The target is a bacterial cytoplasmic protein, or possibly one domain of it. Its binding site is a surface of β-strands, largely nonpolar, bordered by loops that carry both polar and hydrophobic side chains.

Target sequence: MPVGLLTLELHIPDAQSLKDKRQVLRSLKDRLRRDFNVAVAELEHHDTWQRSVVGVVTISNEEKHVNEVLQKVLGEADRILGSFLINQAVEII

Starting sequence of the 87-residue helical minibinder: MSRESRRNLREYLRLLAEVKRHANENAGTKNGSLFGALADAFEMFLDQGLAEARRRGESGEAAYRRARDAAEHVLEIVRERLRRAAQ

Predicted complex (target, then binder):
């Protein structure tokens, strides 16, 4: 039973407070949960409000479906975040 | 519901509770957050399987079996991550 993990590393240089970061993160997580059948959690907090790592997890009967879902999620995340998205990785775990 | 489906559902729930326990015990860490997301994901996996069976006019037996199998795999992932963290 393939399990997929997409990690998204975010850098939000214009954020001047934790509120600004939380608004971006909440919007991203809500959009991804709404538009895709995935679980989303913040995996890492840096010591500043400008950095985060978001994890996206999905499970399917087929590795092909896992990869297709995570690629669609990545595309949408890239559209939402633009230059805020500084790194990403997909792994089957 | 068949006896087999009830057994698979019960085992699924036991495994899910164990993953959630690990998530809670590791709250505030990267692993704890990951384990929580894994628990959420395989709850959604059961829901998807049951919805698919309903659309096809089928019983949920395969969905419960697959969910139990997925929960076993997820718990193995959790245990491996905890073992690596202890090294």

The target's strands contribute V3, L5, A39, V57 and I59 to the site, and its loops include M1, N37, V38, S60, N61 and I93. The binder meets this surface with its second and third helices. All structures and binding effects described here are computed rather than measured. Each design is compared with its parent, the best sequence up to that point.

## Design 1: R66F

Making R66F in helix 3 lowers predicted binding. The arginine rests against target M1, whereas the phenylalanine lies against target N61 instead. The ring's new contact may be a poor exchange for the old one, and the starting sequence remains the parent.

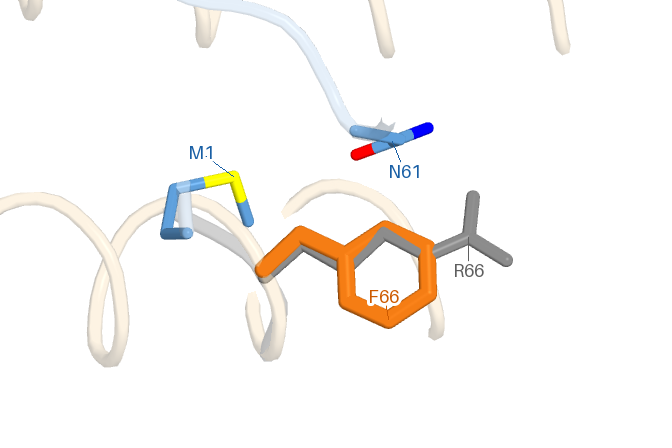
The R66F swap, with the old side chain in gray, the new one in orange, and target M1 and N61 in blue. Throughout, dashed lines are the polar contacts of just the one model drawn; the description keeps to bonds found in a majority of the models.

## Design 2: A70E

The A70E swap in helix 3 is predicted to reduce affinity. Glutamate keeps alanine's contact with target M1 and also reaches target I59, but hydrogen bonds from binder Q48 to target N37 and from binder H73 to the target's I93 backbone disappear. Placing a charge between nonpolar side chains probably adds to the cost.

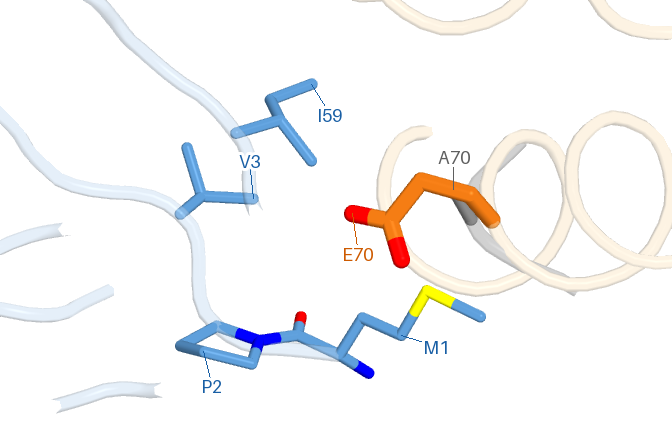
The A70E swap beside target M1, P2, V3 and I59.

## Design 3: H73W

The binder carrying H73W underperforms the parent in modelled binding. This helix 3 histidine hydrogen-bonds to the backbone of target I93, while tryptophan bonds to the backbone of target M1 and leans against that residue. The larger ring apparently does not make up for what histidine provides.

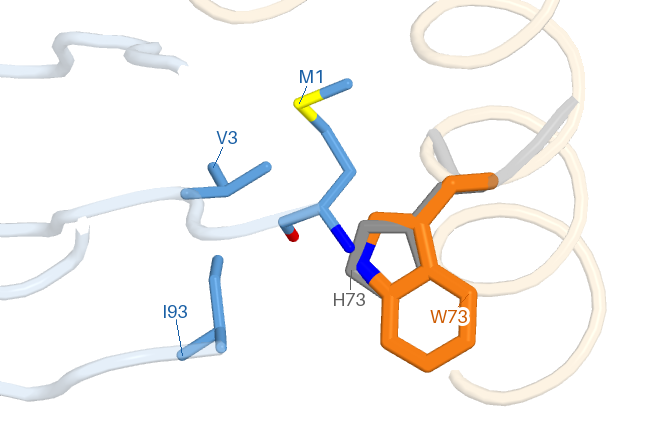
The H73W swap with target M1, V3 and I93.

## Design 4: H73D

The H73D variant is predicted to be a worse binder than the parent. The backbone hydrogen bond again moves from target I93 to target M1, and binder Q48 no longer packs against target N37. A carboxylate may be costly to strip of water here.

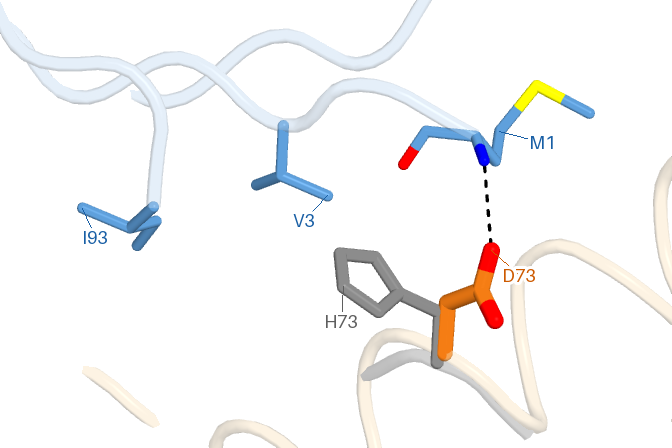
The H73D swap near target M1, V3 and I93.

## Design 5: F45M

With F45M in helix 2, computed affinity declines relative to the parent. Phenylalanine covers target M1, I59 and S60, and methionine retains only M1 and I59. Although still hydrophobic, the flexible chain probably fills this patch less well than a flat ring.

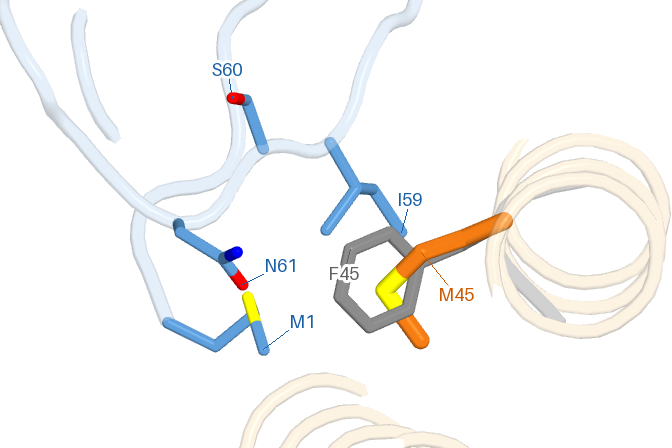
The F45M swap with target M1, I59, S60 and N61.

## Design 6: H73L

For H73L, predicted affinity worsens sharply. The complex cannot be modelled reliably, so no new contacts can be assigned. Leucine's side chain cannot replace the histidine's hydrogen bond to target I93, which may contribute to the loss.

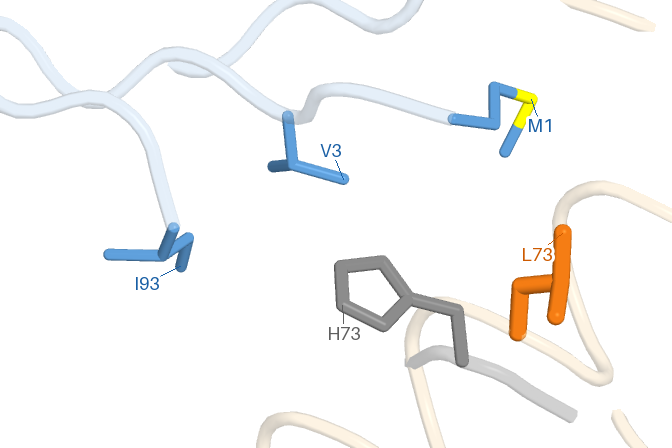
The H73L swap and target M1, V3 and I93.

## Design 7: M44I

Making M44I in helix 2 raises predicted binding. Methionine lies against target N37, V38 and A39, while isoleucine contacts N37 and V38, and binder Q48 loses both its hydrogen bond and its packing with N37. These losses do not explain the gain, though a less flexible side chain may cost less to immobilize. The swap is carried forward into the new parent.

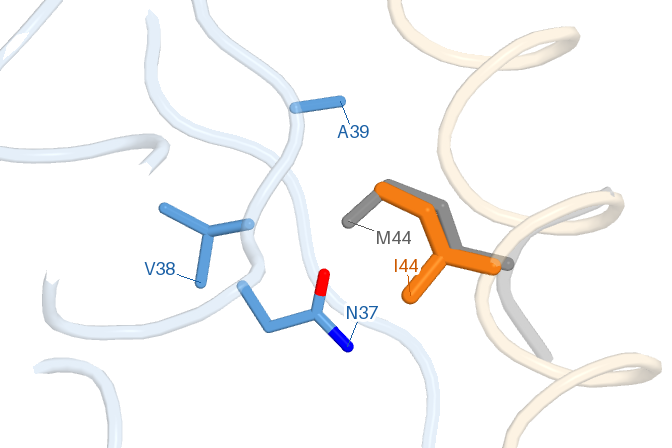
The M44I swap beside target N37, V38 and A39.

## Design 8: F45A

The F45A swap is predicted to reduce affinity. In the current parent, the ring spans target M1, I59, S60 and N61, whereas alanine reaches only I59. A methyl group presumably leaves too much of this patch uncovered.

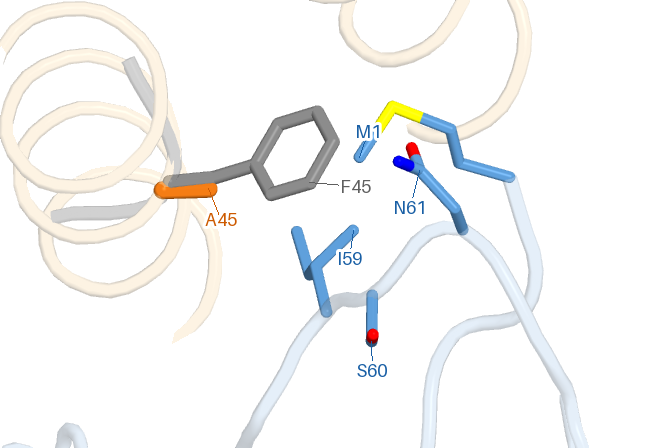
The F45A swap with target M1, I59, S60 and N61.

## Design 9: A41I

The binder carrying A41I falls far below the parent in modelled binding. This helix 2 alanine sits against target V57 and I59, while isoleucine meets target V38, A39, T58 and I59. Binder H73 gains contact with target M1, but binder R66 loses it, and binder F45 parts from target S60 and N61. Such widespread rearrangement suggests that the added bulk disturbs how the helix sits on the strands.

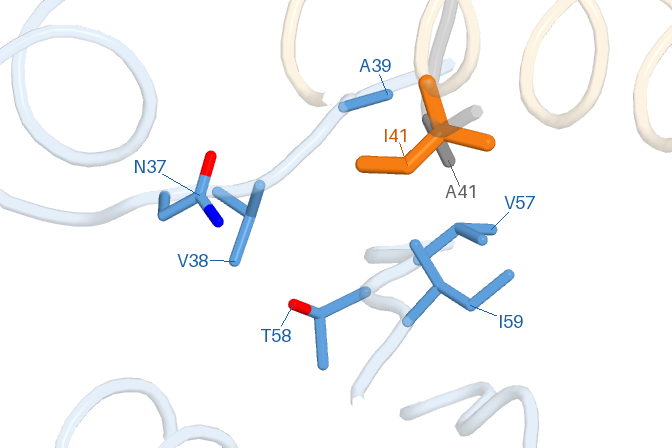
The A41I swap among target N37, V38, A39, V57, T58 and I59.

## Design 10: F45L

The F45L variant is expected to be a much worse binder than the parent. Leucine keeps target M1 but gives up I59, S60 and N61, and binder A41 loses contact with target V57. The branched side chain seems to fit poorly enough to unsettle the neighboring helical turn.

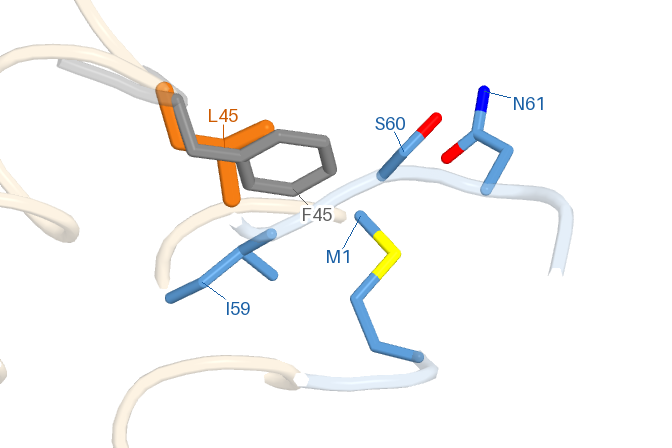
The F45L swap beside target M1, I59, S60 and N61.

## Design 11: G28M

With G28M in a binder loop, computed affinity declines steeply. Glycine only grazes target H45, and methionine makes no persistent contact with the target, so the interface offers little explanation. The loop may need a backbone conformation that glycine adopts more easily.

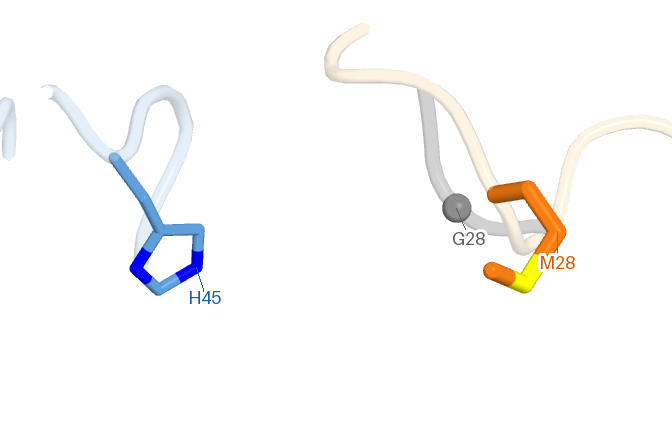
The G28M swap and target H45.

## Design 12: I44Q

For I44Q, predicted affinity worsens greatly. Isoleucine packs against target N37 and V38, whereas glutamine merely brushes these residues and A39. Since methionine also packs here, the position appears to favor a nonpolar side chain over an amide.

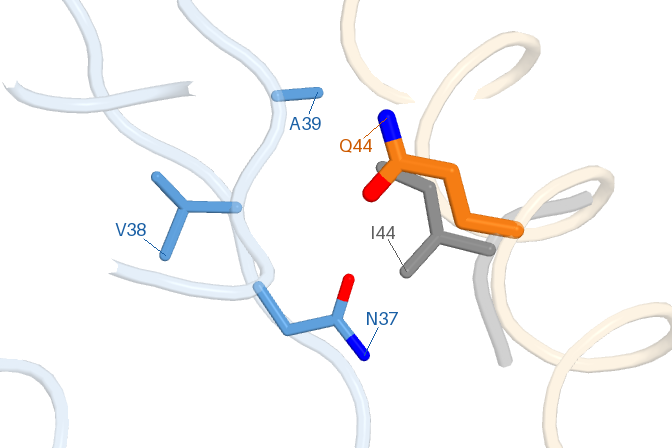
The I44Q swap near target N37, V38 and A39.

## Design 13: F45V

Making F45V lowers predicted binding sharply. Valine retains target M1 and I59 but not S60 or N61. Target M1 also loses its packing with binder R66 and a backbone hydrogen bond that binder H73 makes in the model of this parent. Valine's short reach and low helix propensity may both contribute.

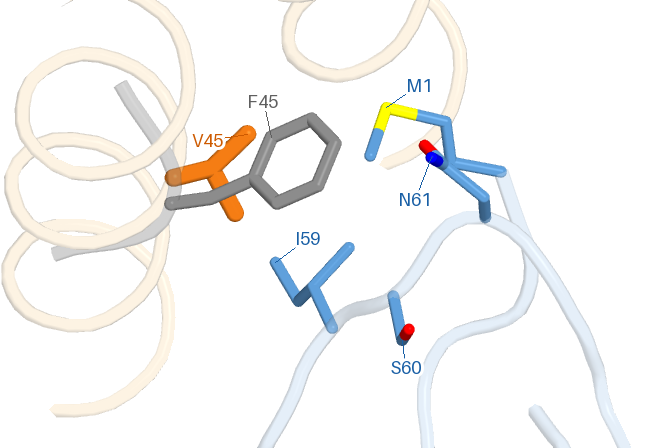
The F45V swap with target M1, I59, S60 and N61.

## Design 14: R81F

The R81F swap in helix 3 is predicted to leave affinity about unchanged. Arginine lightly touches target L5 and I93, and phenylalanine finds no lasting partner, consistent with a peripheral position. The swap is not retained.

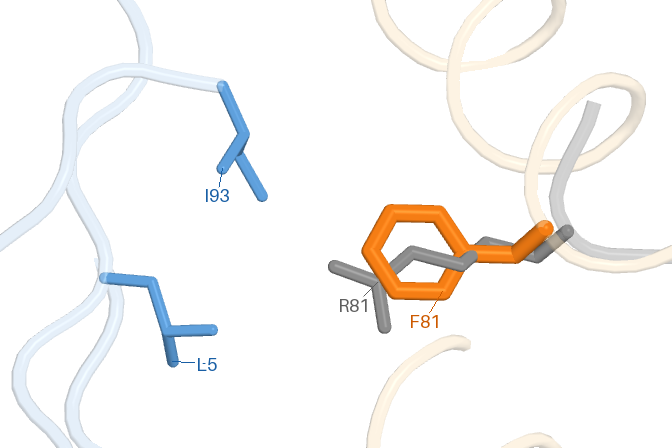
The R81F swap and target L5 and I93.

## Design 15: R66N

The binder carrying R66N outperforms the parent in modelled binding. Both side chains lie against target M1, so contacts alone do not account for the gain. A shorter, neutral residue may make that contact at lower cost, whereas the phenylalanine tried earlier abandons it. R66N joins M44I in the parent.

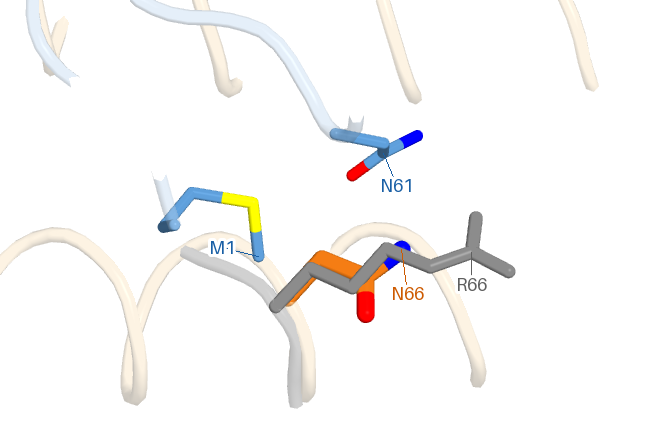
The R66N swap beside target M1 and N61.

## Design 16: F42L

The F42L variant is predicted to be a better binder than the parent. Phenylalanine at this helix 2 position scarcely meets target I59, while leucine settles against it. The closer aliphatic fit plausibly outweighs the accompanying loss of a salt bridge between binder R81 and target E91, and the swap is kept.

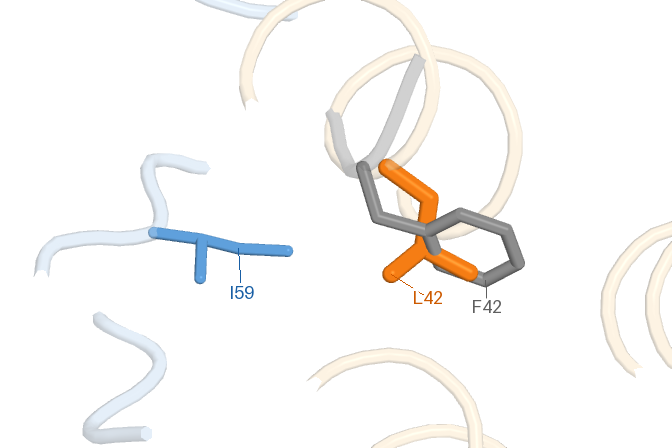
The F42L swap next to target I59.

## The final design and the target's preferences

The best design combines F42L, M44I and R66N. It ranks far above the start in predicted binding, and its interface is modelled with confidence.

Final sequence: MSRESRRNLREYLRLLAEVKRHANENAGTKNGSLFGALADALEIFLDQGLAEARRRGESGEAAYRNARDAAEHVLEIVRERLRRAAQ

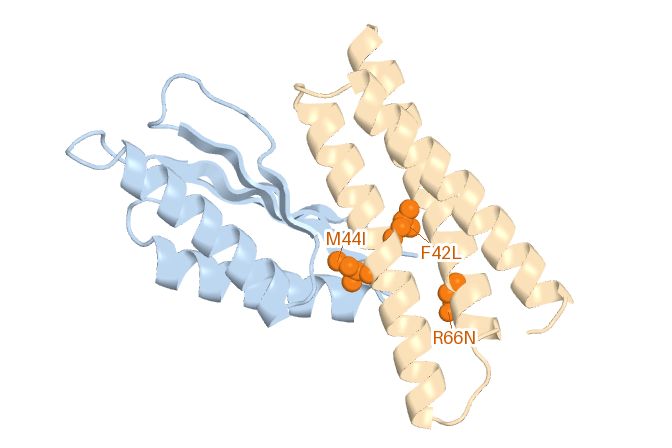
The final complex, with the target in pale blue, the binder in pale orange, and the side chains changed by F42L, M44I and R66N as orange spheres.

The predictions favor a closely fitted hydrophobic face on binder helix 2. Around target I59, this means a small alanine at position 41, leucine at 42 and phenylalanine at 45, whose ring also reaches target M1, S60 and N61. Shape seems to matter as well as size at 45, since every replacement tried is worse and the branched leucine and valine fare worse than alanine. At 44, isoleucine is the preferred partner for target N37, V38 and A39.

On helix 3, the models favor asparagine at 66 and alanine at 70 against target M1, with histidine at 73 bonding to the target's I93 backbone. Other contacts persist from the start but are untested: binder K30 forms a salt bridge with target E44, binder S33 bonds to the backbone of target E42, binder L34 meets target L5, and binder I77 meets target V3 and I93.

The changes to avoid in the binder, on these predictions, are added bulk at 41, a polar amide at 44, loss of the ring at 45, a negative charge at 70, and replacement of H73 or the loop residue G28.